# Fitting a nanobody to a hydrophobic site on an MPN domain protein

A site made largely of aliphatic and aromatic side chains, with an arginine among them, poses a problem of shape: a binder must cover nonpolar surface closely while leaving polar groups access to partners or water. Here the target is an MPN domain-containing protein from Candidatus Verstraetearchaeota, and the binder is a 113-residue nanobody. All structures and outcomes are computed predictions, untested by experiment.

Target sequence: MFKQVQISRDALEAFLEMCREMYPNENIMLIRGKIKGDKAVVSEFLIPPFSTYGKGFSGFSTHMIPFDLSIIGVAHSHPSGNASPSTEDLNYFYGRLMIIAGWPYAERDIRAYNSKGERLDITIL

Starting nanobody: QVQLQESGGGLVQPGGSLRLSCAASGTILRFTPVGWYRQAPGKERELVASIAIFDAKNYAESVEGRFTISRDNVKNTLYLQMNSLKPEDTAMYYCRDFWDDSWGQGTQVTVSS

Backbone model:
Amino acid sequence: MFKQVQISRDALEAFLEMCREMYPNENIMLIRGKIKGDKAVVSEFLIPPFSTYGKGFSGFSTHMIPFDLSIIGVAHSHPSGNASPSTEDLNYFYGRLMIIAGWPYAERDIRAYNSKGERLDITIL
Amino acid sequence: QVQLQESGGGLVQPGGSLRLSCAASGTILRFTPVGWYRQAPGKERELVASIAIFDAKNYAESVEGRFTISRDNVKNTLYLQMNSLKPEDTAMYYCRDFWDDSWGQGTQVTVSS
């Protein structure tokens, strides 16, 4: 079972800064990285094509995302501060992991989950 | 363990159609990029069609317009619909899970008059 997420410090800081810039709106980004056995190695967070600013998953259009094996999941922010996945978040689960950052978007406010909503261990590289 | 089992190959006349199936266990095809490869005798295994986690599809030039990749998330099965088959499509066809680097055993497609 997939269990671990390793995130580069630069990628994490860029993601959290974008979450702060988007507040109080939700930020949604694609996760770029590699799958290695039971872990994911995250190197970058990407702005989705044709994203609708401030609309969360209702503004997230997947049909314009090109074929790219390096896109391994989706990350988003919760302005409420609750970094637990909602039922809607799990309905929009893609790939191997979902990353959620809750306000105030410090390093301690980030969580990762598998498709069942089970929490994954995060290591910052 | 990821296990992939292809089926649906066979002997068909030029211009005919076949649908290949790849049943998966130990992985959920909805959440992983998967694809079809083929290997003709004396040639390297080549990518035929693939589908990514957001359903973007990619096809080899030689099959575009004739082959369609799809998956059934309820049955956890990957498909390759092959239409307008040509003798040059004769090959062993394999499905692959790209992230776990897993392959099936293959199913033979032979296009001969």
């Amino acid at each position: 079972m997939f269990k671990q997420v390793q995130i580069s410090r630069d990628a994490l800081e860029a993601f959290l800064e974008m979450c702060r810039e988007m507040y109080p709106n939700e930020n949604i980004m694609l996760i770029r990285g590699k799958i290695k056995g039971d872990k994911a190695v995250v190197s970058e967070f990407l702005i989705p094509p044709f994203s609708t600013y401030g609309k969360g998953f209702s503004g997230f259009s997947t049909h314009m995302i090109p074929f790219d094996l390096s896109i391994i999941g989706v990350a988003h922010s919760h302005p409420s501060g609750n970094a637990s996945p909602s039922t809607e978040d799990l309905n929009y689960f893609y790939g191997r992991l979902m990353i959620i950052a809750g306000w105030p978007y410090a390093e301690r406010d980030i969580r990762a989950y598998n498709s069942k909503g089970e929490r994954l261990d995060i290591t910052i590289l | 363990q990821v296990q992939l089992q292809e089926s649906g190959g066979g002997l068909v006349q030029p211009g005919g159609s076949l649908r290949l199936s790849c049943a998966a266990s130990g992985t959920i095809l909805r959440f992983t990029p998967v694809g079809w490869y083929r290997q003709a005798p004396g040639k390297e295994r080549e990518l035929v069609a693939s589908i990514a986690i957001f359903d973007a599809k990619n096809y080899a030039e030689s099959v575009e317009g004739r082959f369609t990749i799809s998956r059934d998330n309820v049955k956890n099965t990957l498909y390759l619909q092959m239409n307008s088959l040509k003798p040059e499509d004769t090959a062993m066809y394999y499905c692959r899970d790209f992230w776990d680097d897993s392959w099936g055993q293959g199913t033979q497609v032979t296009v001969s008059s």

Numbering runs sequentially along each chain, without an antibody scheme. Each step makes one substitution in the template, the best nanobody so far.

## Step 1: I53W

I53, in CDR2, rests against target I72, Y94 and G95. For this binder, I53W is predicted to hinder binding severely. No reliable pose emerges, perhaps because the broad indole cannot fit a space that suits isoleucine.

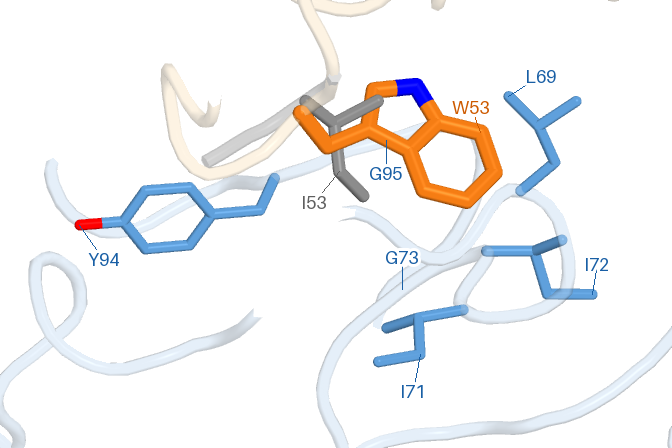
I53W laid onto the template pose, with the old side chain gray, the new one orange, and target residues including I72, Y94 and G95 blue. Dashes in these pictures mark polar contacts in a single prediction; only those that persist from model to model count as bonds in the text.

## Step 2: I53H

Histidine replaces the same isoleucine beside target I72, Y94 and G95. The I53H form is predicted to perform far worse than the template. Its placement is also uncertain, suggesting that shape or polarity matters as well as bulk.

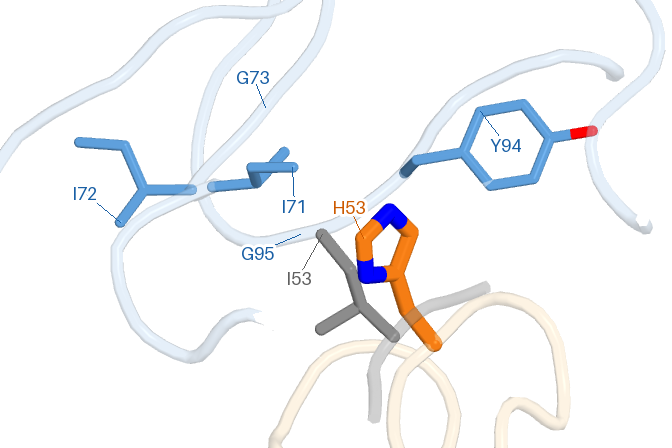
I53H laid onto the template pose near target I72, Y94 and G95.

## Step 3: F54W

F54, in CDR2, sits among target L30, F60, T62, I65, V74 and Y94. With F54W, the modelled interaction suffers greatly. No dependable complex results; this mostly nonpolar pocket may fit a phenyl ring too closely to accept an indole.

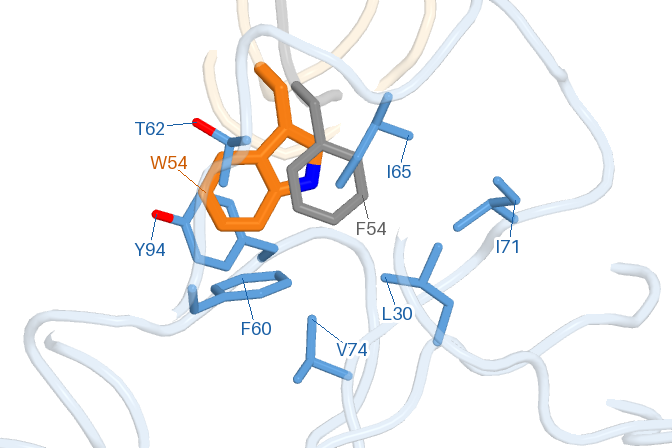
F54W laid onto the template pose among target L30, F60, I65 and V74.

## Step 4: F98Y

F98, in CDR3, touches target L69. With F98Y in place, the binder is expected to bind more tightly, and this variant becomes the template.

Y98 still meets target L69, and binder I53 gains contact with target I71. Hydrogen bonds from binder T32 to target R96 and from binder W99 to the target L69 backbone disappear. The new hydroxyl has no evident target partner, so the contacts do not clearly explain the gain.

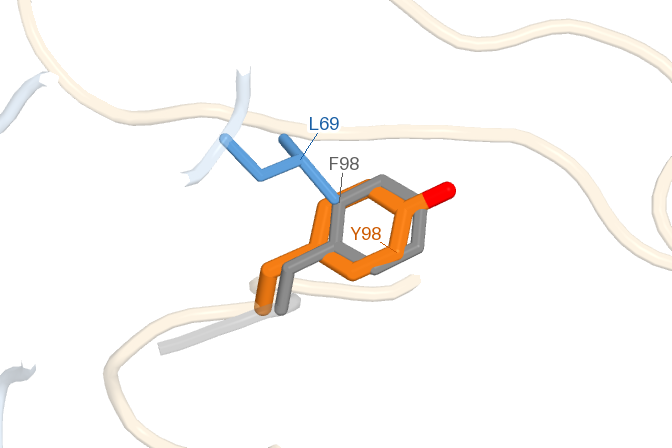
F98Y beside target L69.

## Step 5: A56V

A56, in CDR2, lies against target P66 and F67. The A56V complex is predicted to hold far less tightly than the template's. Its geometry is uncertain, possibly because this target loop leaves room for little beyond a methyl group.

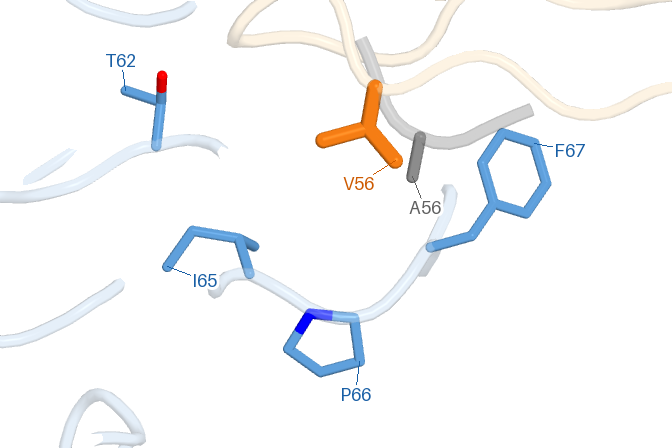
A56V near target I65, P66 and F67.

## Step 6: I51F

I51, in CDR2, only grazes target F67. I51F is predicted to hinder binding severely. The variant has no trustworthy pose. So slight a contact explains little, though the ring might disturb the nanobody's own packing.

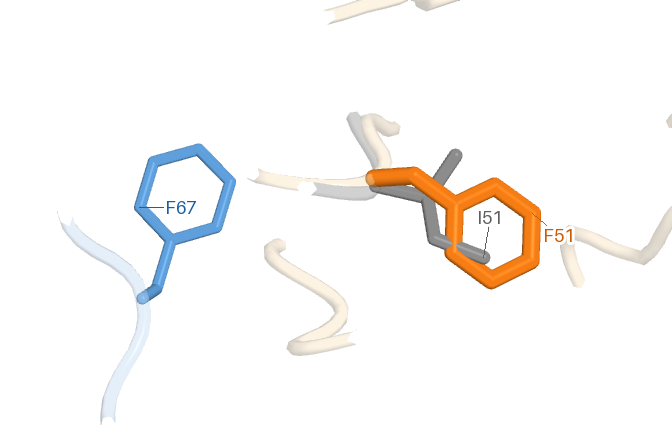
I51F laid onto the template pose near target F67.

## Step 7: A56N

Asparagine replaces the alanine facing target P66 and F67. In the model, the A56N form performs far worse than the template.

Yet N56 keeps contact with target F67 and hydrogen-bonds to the target backbone at I65 and P66, while binder W99 regains its bond to the target L69 backbone. These bonds may not repay the cost of crowding and desolvation. As with valine, limited space is a plausible cause.

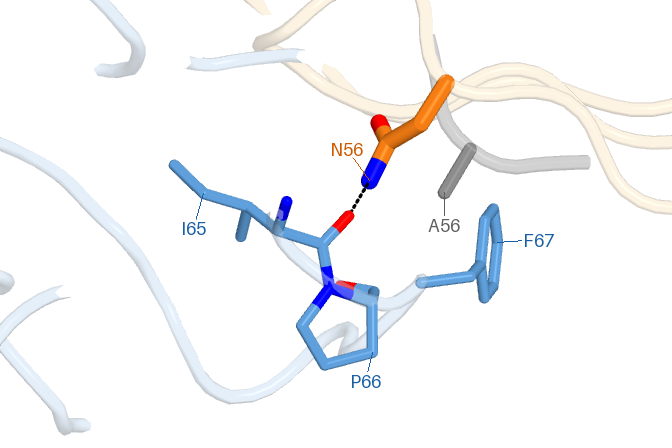
A56N beside target I65, P66 and F67.

## Step 8: A52Y

A52, in CDR2, contacts target F67. With A52Y, the predicted interaction suffers.

The pose shifts, with Y52 lying against target I65, P66, F67, D68 and Y94 and hydrogen-bonding to the D68 backbone. Binder F31, A56 and Y98 also gain contacts. However, binder I53 loses target I71 and G95, and binder F54 loses target Y94. The large ring seems to displace packing worth more than it adds.

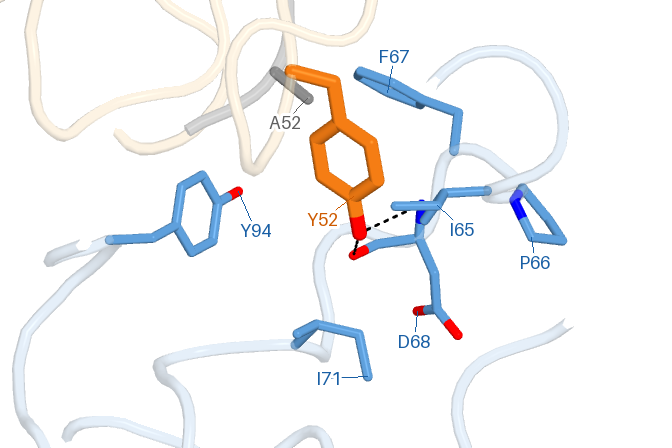
A52Y near target I65, P66, F67, D68 and Y94, with the old binder laid onto the new pose.

## Step 9: S50T

S50, in CDR2, also borders target F67. With S50T, the binder is expected to bind much more loosely. No credible arrangement appears, hinting that even an added methyl group is hard to accommodate.

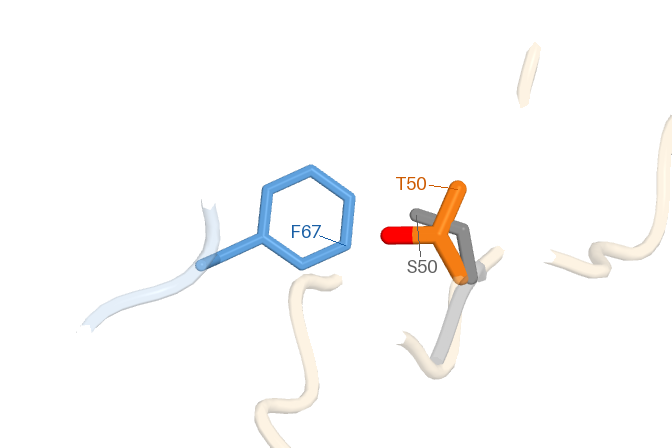
S50T laid onto the template pose beside target F67.

## Step 10: F54Y

F54Y adds a hydroxyl to the ring surrounded by target L30, F60, T62, I65, V74 and Y94. The complex is predicted to be far weaker than the template's. The pose is unreliable; the pocket probably lacks room or a partner for the hydroxyl.

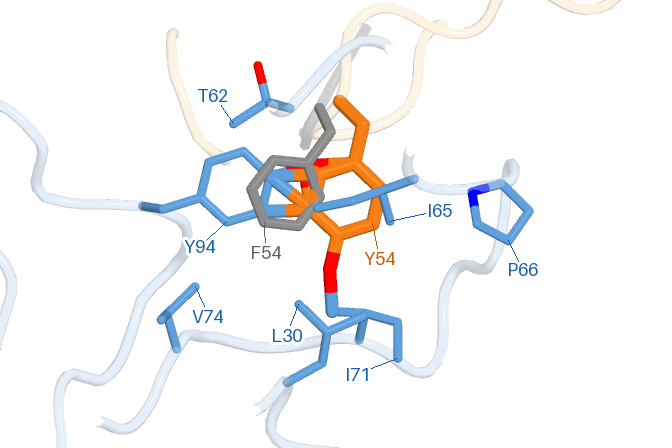
F54Y among target L30, I65, V74 and Y94.

## Step 11: W99V

W99, in CDR3, covers target I35, I72, G95 and R96. For this binder, W99V sharply hinders predicted binding. The variant cannot be placed with confidence, and valine may be too short to span this patch.

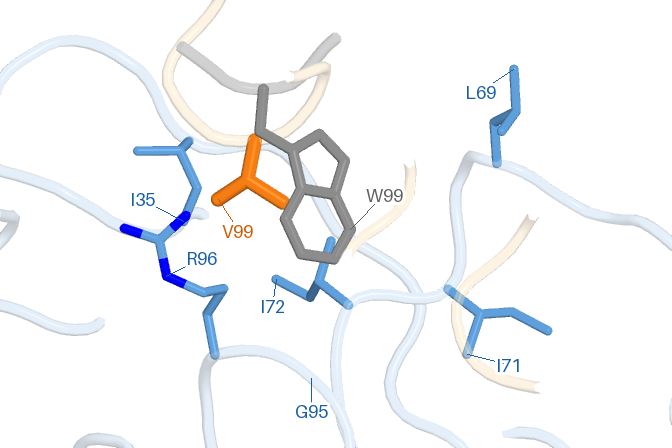
W99V near target I35, I72, G95 and R96.

## Step 12: N58L

N58, in CDR2, leans on target F67. The N58L form is predicted to perform better than the template, and the substitution is carried forward with F98Y.

L58 keeps that contact, and binder W99 recovers its hydrogen bond to the target L69 backbone. A hydrocarbon side chain likely suits the phenyl ring of target F67 better than a polar amide does.

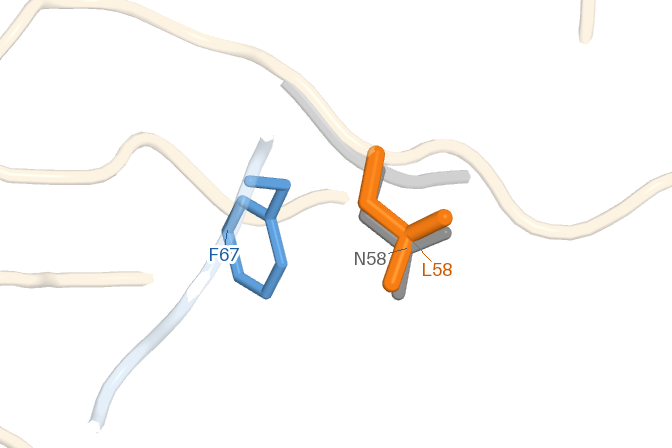
N58L beside target F67.

## Step 13: L58I

L58I swaps the leucine against target F67 for its isomer. The computed interaction is essentially unaffected, so leucine stays. I58 meets the same ring, suggesting that hydrophobicity matters more here than branching.

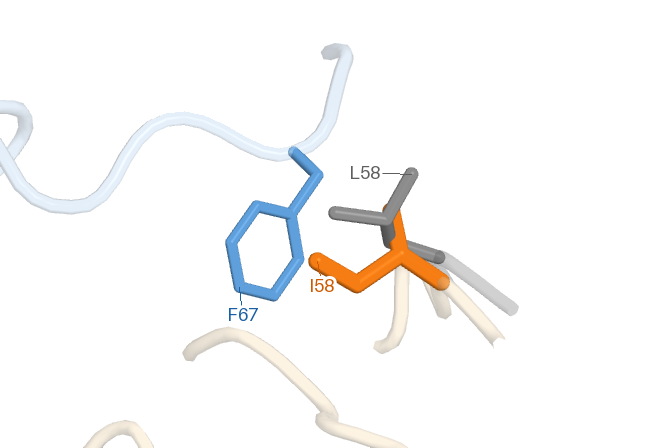
L58I beside target F67.

## Step 14: T32S

T32, in CDR1, now only brushes target R96. With T32S, the binder is expected to bind about as before, and the template is unchanged.

S32 hydrogen-bonds to target R96, and binder D97 forms a salt bridge with that arginine, but binder W99 loses its bond to the target L69 backbone. These changes may roughly cancel.

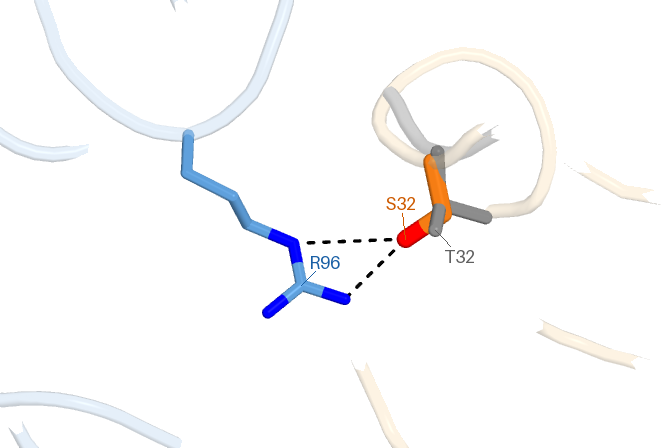
T32S beside target R96.

## Step 15: W99F

Binder W99 contacts target I35, I72, G95 and R96 and hydrogen-bonds to the L69 backbone. The W99F complex is predicted to hold more tightly, and the substitution joins F98Y and N58L in the template.

F99 retains target I35, I72 and R96, giving up G95 and the hydrogen bond. In CDR1, binder T27 and the F31 backbone gain hydrogen bonds to target R96. The smaller ring may preserve coverage that valine cannot supply while letting CDR1 engage the arginine.

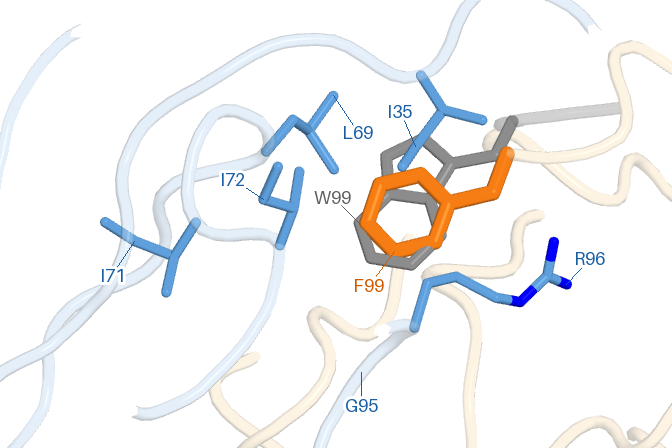
W99F near target I35, L69, I72 and R96.

## Step 16: F54N

F54N places a small amide where the phenyl ring meets target L30, F60, T62, I65, V74 and Y94. It is predicted to hinder binding severely. No convincing pose is found; asparagine probably underfills the pocket and is costly to bury.

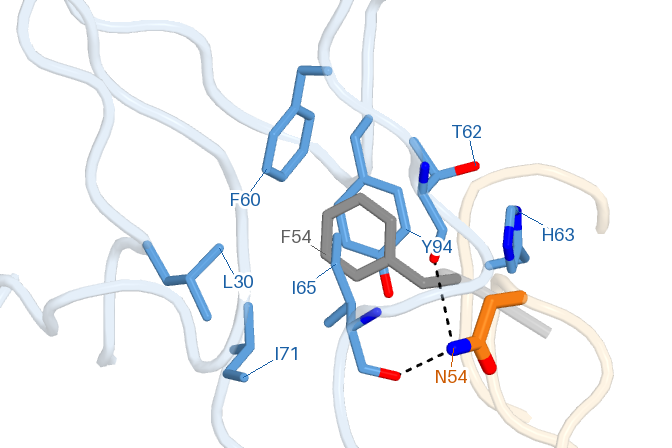
F54N among target L30, F60, I65 and Y94.

## Step 17: I53M

Binder I53 now touches target I71, I72 and G95. Against the target, the I53M form is predicted to perform far worse than the template.

M53 keeps these contacts and adds target Y94, while the binder F31 backbone trades its hydrogen bond with target R96 for one with the G95 backbone. This hardly explains so large a drop. Together with the tryptophan and histidine results, it suggests that isoleucine's compact, branched shape matters.

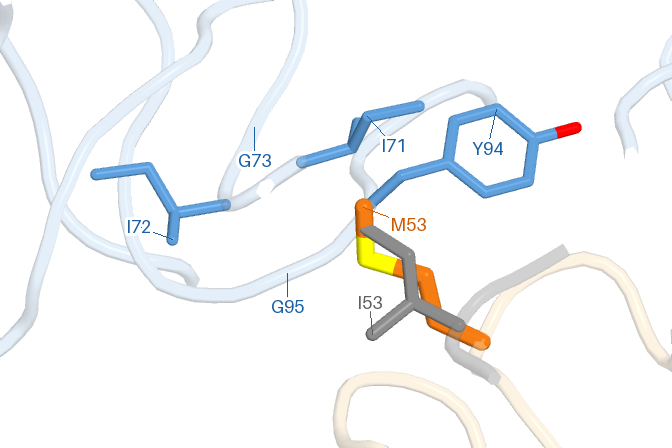
I53M near target I71, I72, Y94 and G95.

## Step 18: T32W

Binder T32 makes only marginal contact with target R96. With T32W, the modelled interaction suffers greatly. The binding geometry is uncertain. Since serine is tolerated, excess bulk is the likely problem.

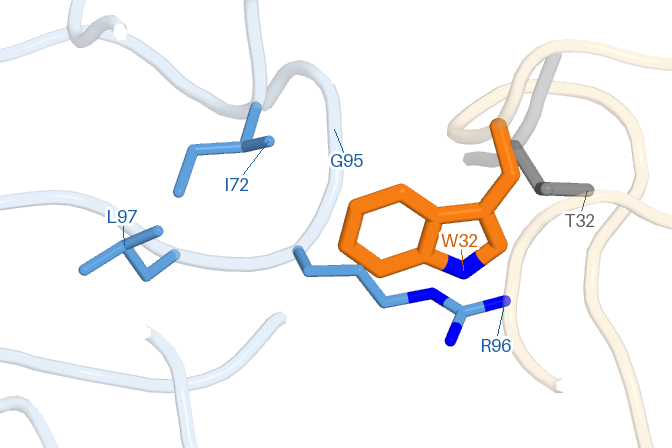
T32W laid onto the template pose near target I72, G95 and R96.

## Step 19: F54Y

F54Y is now made alongside N58L and W99F, with the original ring still among target L30, F60, T62, I65, V74 and Y94. The complex is predicted to hold far less tightly than the template's.

Y54 hydrogen-bonds to the target backbone at P66 and D68 but no longer reaches L30, F60 or V74. Binder F31 loses its bond to target R96, and binder A56 loses target P66. Satisfying the hydroxyl appears to draw the ring away from its nonpolar partners.

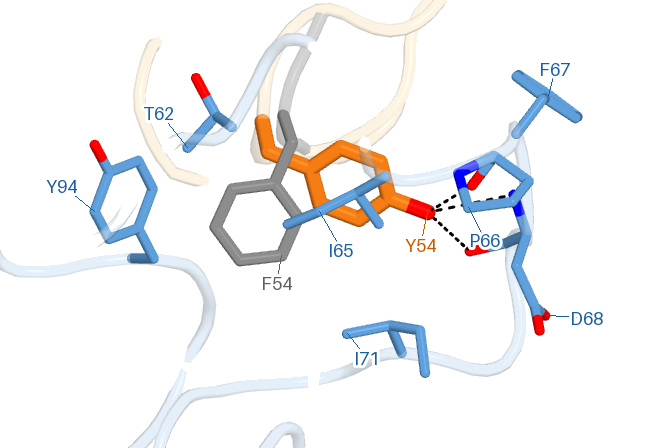
F54Y near target I65, P66, D68 and Y94.

## The resulting design

The best design carries N58L, F98Y and W99F. Its interface is modelled with confidence, and its predicted binding is far better than the starting nanobody's.

Final sequence: QVQLQESGGGLVQPGGSLRLSCAASGTILRFTPVGWYRQAPGKERELVASIAIFDAKLYAESVEGRFTISRDNVKNTLYLQMNSLKPEDTAMYYCRDYFDDSWGQGTQVTVSS

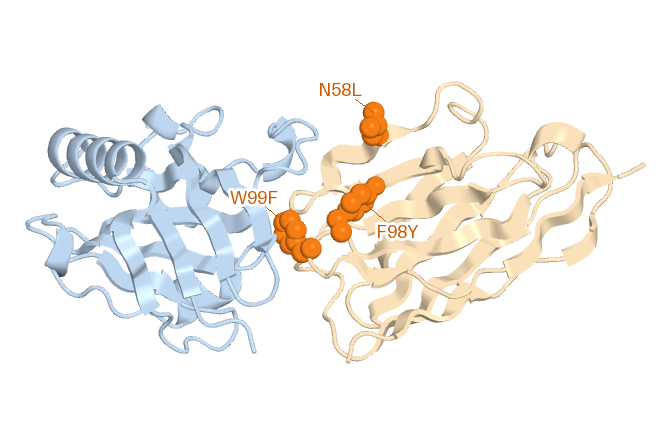
The final complex, with the target pale blue, the binder pale orange and side chains that differ from the start as orange spheres.

## What this target wants

The predictions favor a closely fitted, hydrophobic CDR2. Binder position 54 prefers phenylalanine for the pocket lined by target L30, F60, I65 and V74, and position 53 prefers isoleucine against target I71, I72 and G95. Around target F67, the favored binder residues are small at S50, A52 and A56, with leucine or isoleucine at 58.

In CDR3, the models favor tyrosine at 98 beside target L69 and an aromatic ring at 99, preferably phenylalanine, against target I35, I72 and R96. Polar contacts center on target R96, which forms a salt bridge with binder D100 and hydrogen bonds with binder T27 and the F31 backbone, although those positions are untested by substitution.

The predictions argue against large rings at binder positions 32, 51, 52 and 53, added bulk at 50 or 56, a larger or more polar residue at 54, and a short side chain at 99. Extra hydrogen bonds do not reliably improve predicted binding, especially when they come at the expense of nonpolar fit.